User: The target is a PepSY domain-containing protein from Nitrososphaerota: MIKPISDPDMRVKSWEEAKQLALQEAKRRLAVEIRKYWVDSISLEPRSHGGLWNVRLDLQTRKGFRKRLIKVAMKIDPETGEVREFAASAGSARAI

The starting design is an 84-residue minibinder: HLSREEARRLARRFTREAEEAQRLPGSEWPEALRRVAERAQRAAGGNRLLRFLASSLAASARTGVRILIPLDENEESFAFRFLQ

Co-folded model of the target and the binder:
Amino acid sequence: MIKPISDPDMRVKSWEEAKQLALQEAKRRLAVEIRKYWVDSISLEPRSHGGLWNVRLDLQTRKGFRKRLIKVAMKIDPETGEVREFAASAGSARAI
Amino acid sequence: HLSREEARRLARRFTREAEEAQRLPGSEWPEALRRVAERAQRAAGGNRLLRFLASSLAASARTGVRILIPLDENEESFAFRFLQ
């Protein structure tokens, strides 16, 4: 669910909003169903380093008959919600 | 309005209060954390670091997701680490 922004200079105000945006973007860019996810980390850079959300997720994905573990990392502009950087790589299996 | 040093001091204080709130029993800790988030929001004014912290504490209270907040005093940044 997308909530209205009450602060006109902030689109992504919390770790939860950053997470939801990152999940949505990963699904779109990778063209996958996300079956399960884990948040590895979410951080906010200092303004001197751009002030972006850094979101790292581990994803259990499905595309047709293929199931894959994928690690994604994103930098998100908190003011605009723009994904400024996106990286994905093969993940390791998680037993639980 | 808040100096950089004052904002860091407040962020450290609210991080400690958030950790203490989350130690309460499962039925009590979300409300306790919500109250910390409200105090942080009121103290934040226009300070960006404190506003992000307060909003993030409120999100954890609402969702029931416990967090750890390692605060880097010298970098004006923080990371959210998630329990389980």
């Amino acid at each position: 669910m997308i909530k209205p922004i009450s602060d006109p200079d902030m689109r992504v105000k919390s770790w939860e909003e950053a997470k939801q945006l990152a999940l949505q973007e990963a699904k779109r860019r990778l063209a996958v169903e996300i079956r399960k996810y884990w948040v590895d980390s979410i951080s906010l850079e200092p303004r001197s380093h751009g002030g972006l959300w850094n979101v790292r997720l581990d994803l259990q994905t499905r595309k047709g008959f293929r199931k894959r573990l994928i690690k994604v990392a994103m930098k998100i502009d908190p003011e605009t919600g723009e994904v400024r950087e996106f990286a994905a790589s093969a993940g390791s299996a998680r037993a639980i | 309005h808040l100096s950089r040093e004052e904002a860091r001091r407040l962020a450290r204080r609210f991080t400690r209060e958030a950790e203490e709130a989350q130690r309460l029993p499962g039925s009590e800790w979300p409300e306790a954390l919500r109250r910390v988030a409200e105090r942080a929001q009121r103290a934040a004014g226009g300070n960006r670091l404190l506003r992000f912290l307060a909003s993030s504490l409120a999100a954890s209270a609402r969702t029931g997701v416990r967090i750890l907040i390692p605060l880097d005093e010298n970098e004006e940044s923080f990371a959210f680490r998630f329990l389980q």

Where do they meet?

Expert: The binder's second strand pairs with a target strand at Ile42 and Leu44, while its third helix lies against target Met10, Lys13, Trp15 and Trp53. Every structure and binding verdict here comes from computation, not experiment.

User: Each round modifies the best design so far, the parent sequence. What does S56V+A59K+A79F+F80L do?

Expert: Predicted binding is much weaker. In the parent sequence, binder Ser56 hydrogen-bonds to target Trp15, Ala59 grazes that region, Ala79 touches Ser43, and Phe80 rests against Trp15 and Trp53. The variant has no reliable pose, and no single swap can be blamed.

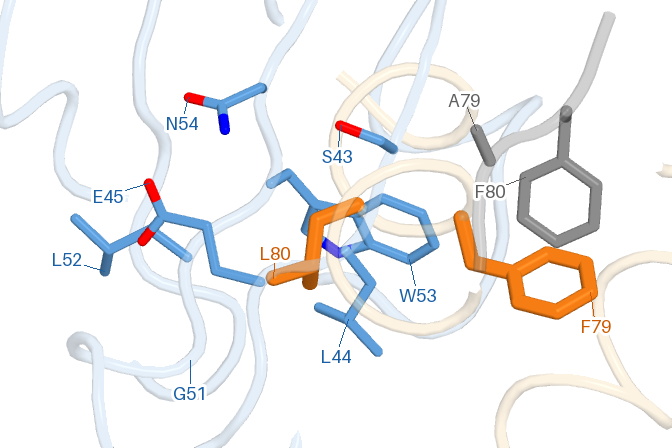
F80L and A79F are overlaid on the earlier pose near target Ser43, Leu44 and Trp53, with old side chains gray, new ones orange and target residues blue. Only one of the repeated predictions is pictured each time, with dashes for its possible hydrogen bonds; only those that persist from model to model count as bonds in the text.

User: What about F52Y, in the third helix?

Expert: It is predicted to improve binding and is carried forward. Both rings contact target Met10, Lys13, Leu44, Trp53 and Pro78. Nearby, binder Arg51 gains contact with target Met10, and binder Ser56 with target Ser14. The added hydroxyl shows no hydrogen bond, so the benefit may come from a subtly better seating of the helix.

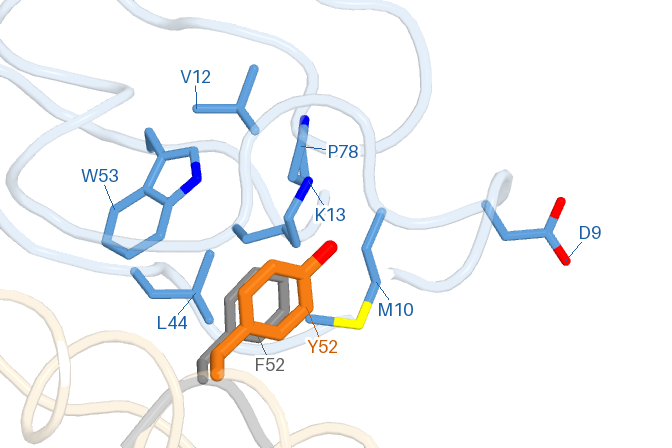
F52Y is shown among target Met10, Lys13, Leu44, Trp53 and Pro78.

User: And T15V+A79N?

Expert: This is a better predicted binder, and both swaps join the parent sequence. Binder position 15, in the first helix, has no lasting target contact either way, and Asn79 touches target Ser43 as alanine does. Elsewhere, binder Arg48 leaves the like-charged target Arg47 for a salt bridge and hydrogen bond with Asp9, while binder Tyr52 loses Trp53. The better charge pairing might help, but neither swap can be credited alone.

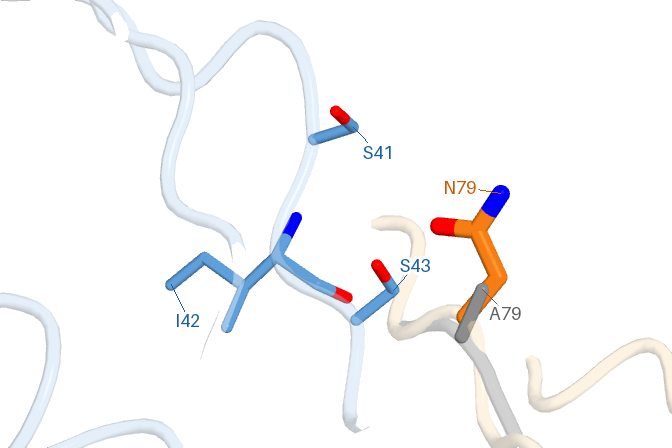
A79N appears beside target Ser41, Ile42 and Ser43.

User: How does Y52L+F80K fare?

Expert: It is a far poorer predicted binder, with no dependable placement. The swaps remove the ring against target Met10, Lys13, Leu44 and Pro78, and the ring against Trp15, Ile42 and Trp53. Lost packing or a charge in nonpolar surroundings could be responsible.

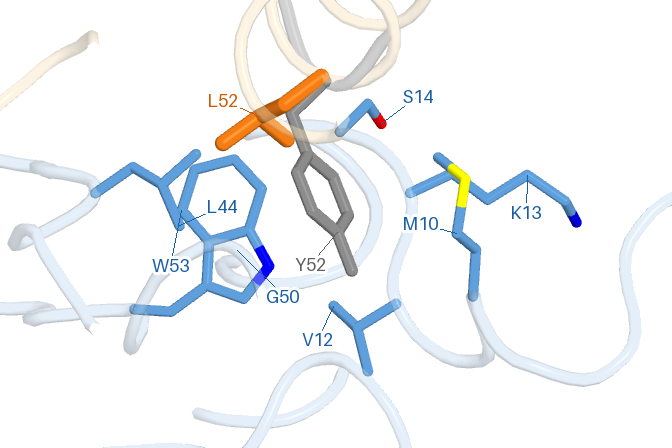
Y52L is laid onto the earlier pose near target Met10, Lys13 and Leu44.

User: What happens with R62K+N79W?

Expert: Predicted binding is far weaker. Binder Arg62, in the third helix, only brushes target Glu16, and strand residue Asn79 lies against target Ser43. Tryptophan might be too bulky there, but without a credible pose these light contacts do not explain the loss.

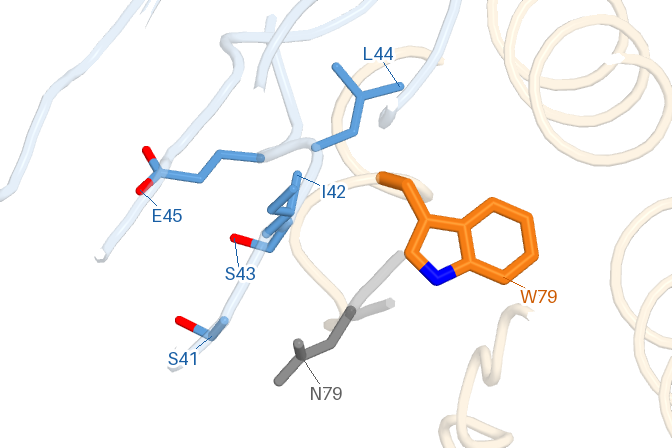
N79W is superimposed on the earlier pose along target Ser41 to Glu45.

User: What about F80M alone?

Expert: It is predicted to impair binding severely. Binder Phe80 sets its ring against target Trp15, Ile42 and Trp53 while its backbone pairs with Ile42. Methionine is also hydrophobic yet yields no convincing complex, suggesting that this spot needs a broad, rigid ring.

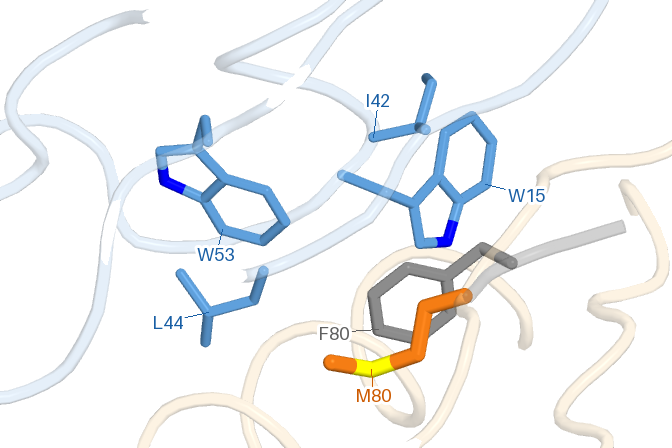
F80M is placed on the earlier pose among target Trp15, Ile42, Leu44 and Trp53.

User: And a round with Y52F+T63I+F78I+F80V?

Expert: The result is a much poorer predicted binder, its position unresolved. Binder Thr63 skims target Trp15 and Glu16, and Phe78 pairs with target Leu44 through its backbone. Undoing the Tyr52 gain and removing the Phe80 ring are plausible causes, though the effects are not separated.

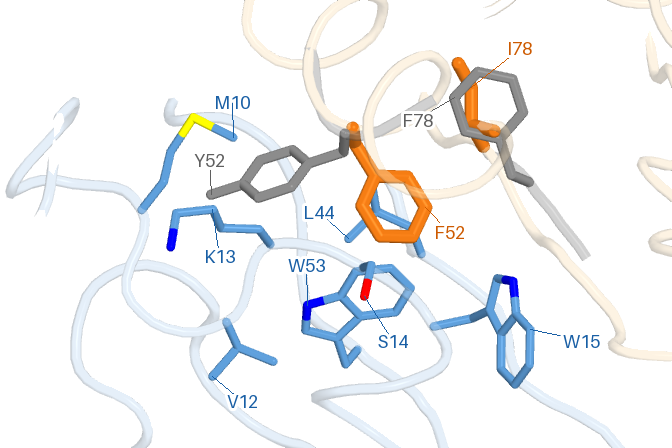
Y52F and F78I are overlaid on the earlier pose near target Lys13, Leu44 and Trp53.

User: What comes of R48H+S60Y+E76F+F78Q?

Expert: Much weaker binding is predicted, with no trustworthy pose. In the parent sequence, Arg48 forms salt bridges with target Asp9 and Glu79, and Ser60 hydrogen-bonds to target Trp15. Histidine may not sustain those bridges, and tyrosine may crowd Trp15. The swaps at binder Glu76, near target Pro46, and at strand-pairing Phe78 could also contribute.

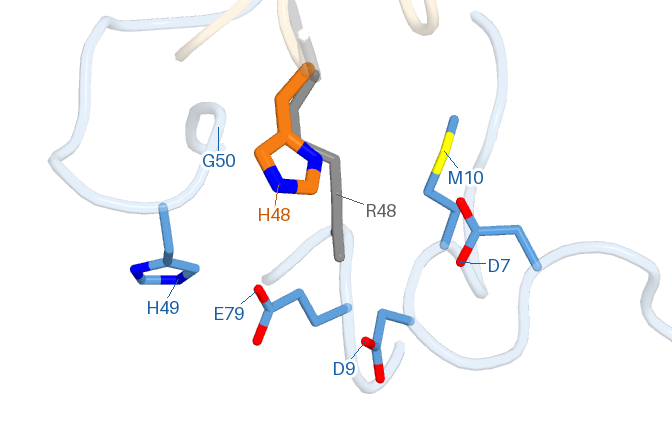
R48H is set on the earlier pose near target Asp7, Asp9 and Glu79.

User: How about S56I+N79Y?

Expert: The pair is predicted to impair binding greatly. Binder Ser56 sits against target Ser14 and hydrogen-bonds to the backbone of Trp15, which isoleucine's side chain cannot do. Tyrosine also adds bulk by target Ser43. No clear pose emerges to distinguish these possibilities.

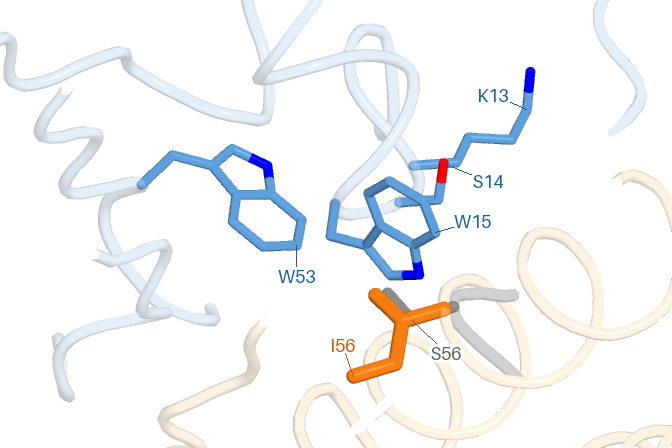
S56I is laid onto the earlier pose beside target Lys13, Ser14 and Trp15.

User: And S56N by itself?

Expert: Predicted binding is much weaker. Asparagine can form hydrogen bonds, but the variant has no reliable arrangement on the target. Polarity alone seems insufficient: serine probably suits the close approach to target Ser14 and Trp15 because it is so small.

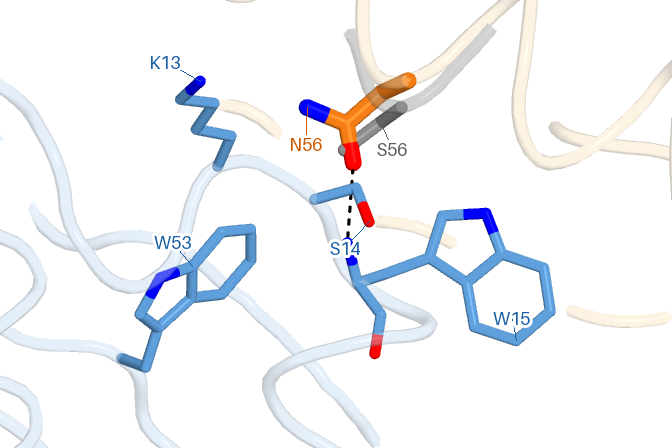
S56N is shown with target Lys13, Ser14, Trp15 and Trp53.

User: What does Y52F+S56Q+T63H+F82I give?

Expert: A far poorer predicted binder, whose placement is uncertain. Besides reverting Tyr52 and changing the peripheral Thr63, it enlarges binder Ser56 and removes the Phe82 ring from target Trp15, Val39 and Ile42. Crowding at position 56 might suffice, so this says little about Phe82 itself.

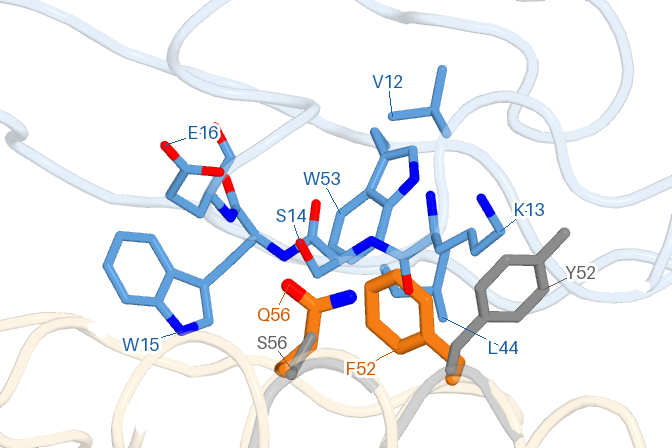
Y52F and S56Q are superimposed on the earlier pose near target Lys13, Trp15 and Trp53.

User: What about the charge reversal R48E?

Expert: It is predicted to impair binding sharply. Binder Glu48 gains a salt bridge to target Arg47, but gives up arginine's bridges to Asp9 and Glu79 and sits near Glu79's negative charge. Binder Arg51 and Ser56 also lose packing against target Asp7 and Ser14, respectively. The acidic neighbors apparently outweigh the one basic partner.

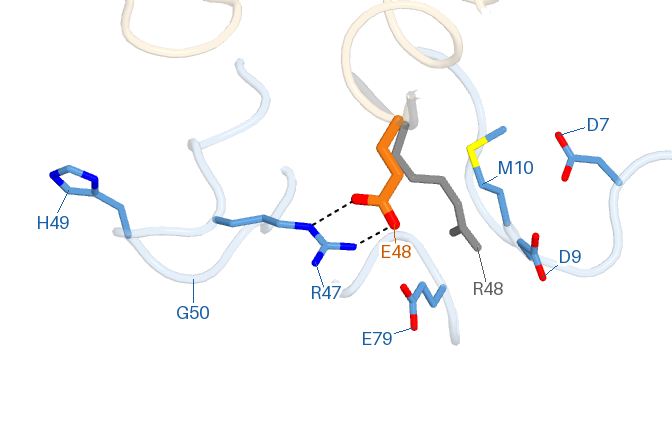
R48E appears among target Asp7, Asp9, Arg47 and Glu79.

User: And R48P+R51K+Y52N+V65S?

Expert: Predicted binding becomes far weaker, leaving no credible complex. The swaps replace two binder arginines that pair with target Asp7, Asp9 and Glu79, the Tyr52 ring, and a loop valine touching target Trp15. Proline may also disturb the helix, but each swap's share is unknown.

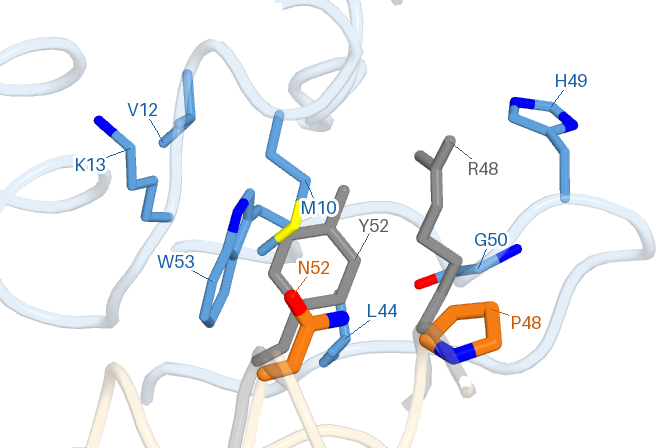
Y52N and R48P are overlaid on the earlier pose near target Met10, Leu44 and His49.

User: How does R81W do?

Expert: Predicted binding is about the same, so the parent sequence stays. On the binder's second strand, Arg81 hardly reaches target Asp40, whereas tryptophan rests on Ser41. Binder Arg48 loses its hydrogen bond to target Asp9. There seems to be room for bulk here, without net reward.

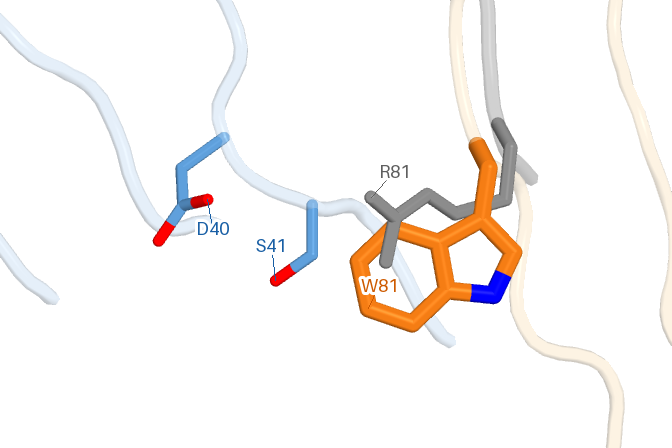
R81W is shown beside target Asp40 and Ser41.

User: What happens with Y52E+S56T?

Expert: It is a far poorer predicted binder, with no settled placement. Glutamate puts a charge where the binder's Tyr52 ring meets target Met10, Lys13, Leu44 and Pro78, a largely nonpolar patch. Threonine keeps the hydroxyl of binder Ser56 but adds a methyl group that may crowd target Ser14 and Trp15. Either swap could account for the loss.

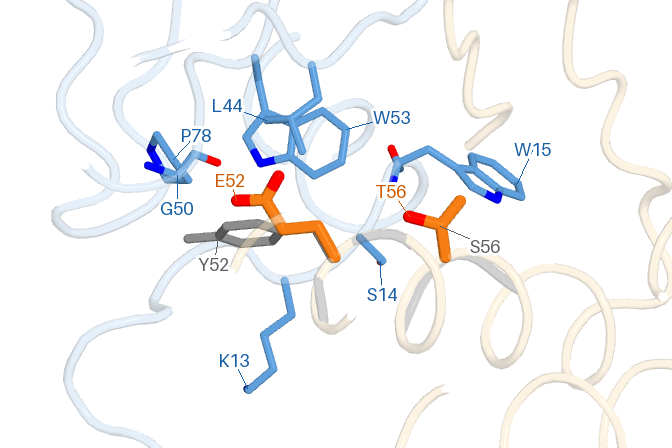
Y52E and S56T are laid onto the earlier pose near target Lys13, Ser14, Trp15, Leu44 and Pro78.

User: What about S55Y, in the third helix?

Expert: It leaves predicted binding essentially unchanged and is not kept. Tyrosine retains serine's contact with target Lys13, adds Met10 and hydrogen-bonds to Asp7, while binder Arg48 loses its hydrogen bond to target Asp9. Extra contacts need not make a better design.

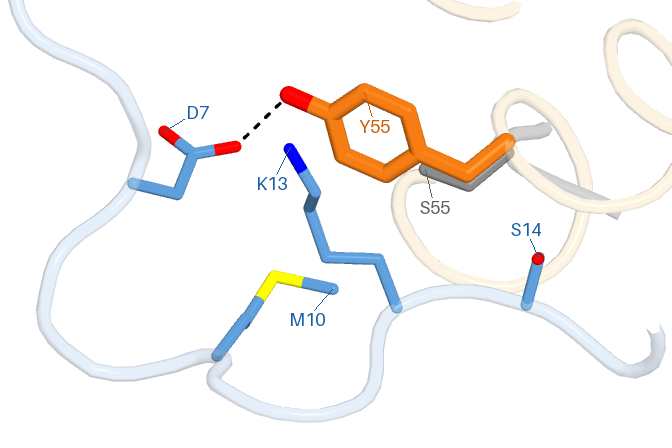
S55Y appears with target Asp7, Met10 and Lys13.

User: And E76A+F80R?

Expert: This is a much poorer predicted binder, without a well-defined pose. Binder loop residue Glu76 only grazes target Glu45 and Pro46. The likelier cause is replacing Phe80 with a charged side chain beside target Trp15 and Trp53, consistent with the other swaps there.

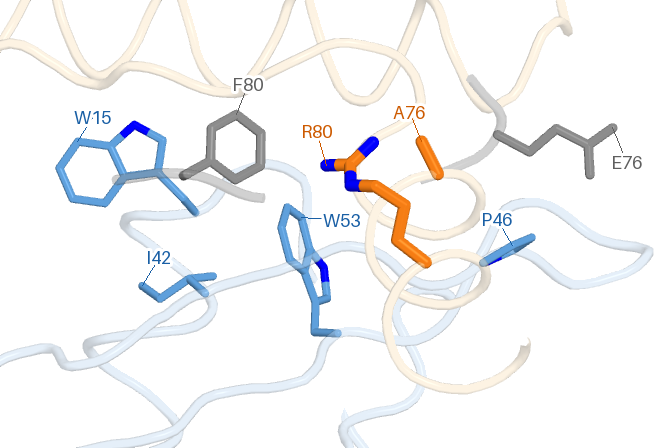
F80R and E76A are placed on the earlier pose near target Trp15, Ile42, Pro46 and Trp53.

User: What does R51K do alone?

Expert: Predicted binding holds roughly level, and the parent sequence keeps arginine. Lysine at this helix position preserves contact with target Met10 but loses the packing and salt bridge with Asp7, while binder Arg48 approaches target Arg47. That bridge therefore looks dispensable.

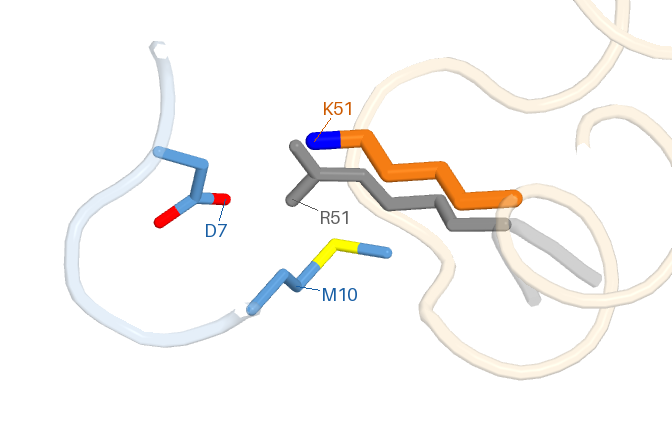
R51K is shown beside target Asp7 and Met10.

User: How about S55A+I67S+P70E+E76D?

Expert: Predicted binding is much stronger, and all four swaps are kept. Binder Ala55 still touches target Lys13, and Asp76 still skims Glu45 and Pro46. Loop residue Ser67 gives up isoleucine's contact with target Trp15, and position 70, in the first strand, has no steady contact either way.

Elsewhere, binder Tyr52 regains target Trp53, Arg48 moves from target Asp9 back to Arg47, and Arg51 loses packing against target Asp7. These shifts do not clearly explain so large a gain, and no swap is isolated.

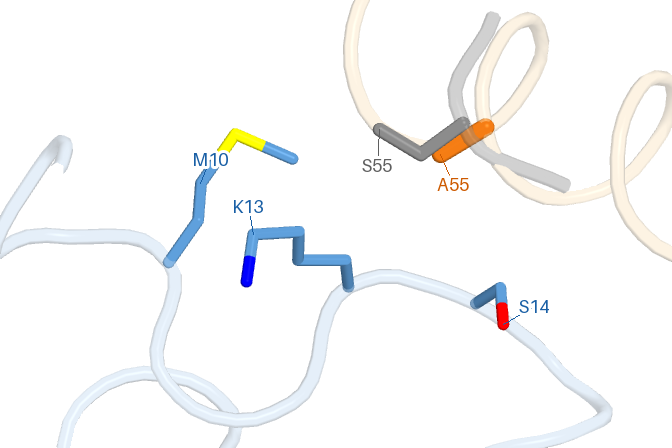
S55A appears beside target Met10, Lys13 and Ser14.

User: Which design is best overall?

Expert: The one carrying T15V+F52Y+S55A+I67S+P70E+E76D+A79N, a far better predicted binder than the start, with a confidently modelled interface: HLSREEARRLARRFVREAEEAQRLPGSEWPEALRRVAERAQRAAGGNRLLRYLAASLAASARTGVRSLIELDENEDSFNFRFLQ

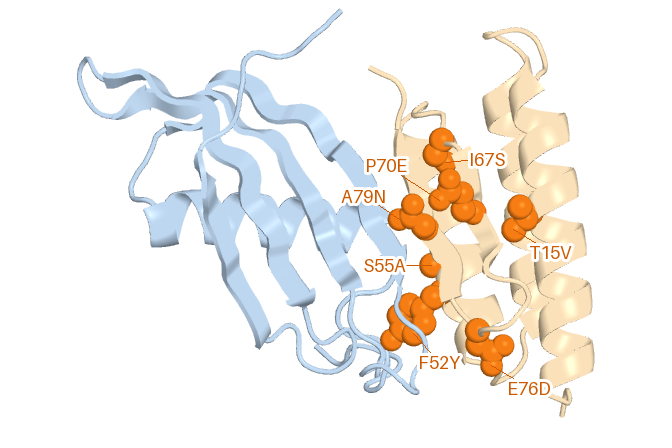
The final complex has the target in pale blue and the binder in pale orange, with side chains that differ from the start as orange spheres.

User: What does this target want from a binder?

Expert: The predictions favor a strand paired with target Ile42 and Leu44, and a helix fitted closely against Lys13 to Trp15. On the binder, they favor phenylalanine at 80, small serine at 56, tyrosine over phenylalanine at 52, and arginine over glutamate at 48. Binder Ser60, Val65 and Phe82 also surround target Trp15, though none is tested alone.

Binder positions 51, 55 and 81 tolerate the single swaps tried. Val15 with Asn79, and Ala55 with Ser67, Glu70 and Asp76, are favored only as groups. The predictions argue against removing the ring at 80, enlarging 56 or making 48 acidic and, on evidence from combined swaps only, against a nonaromatic residue at 52.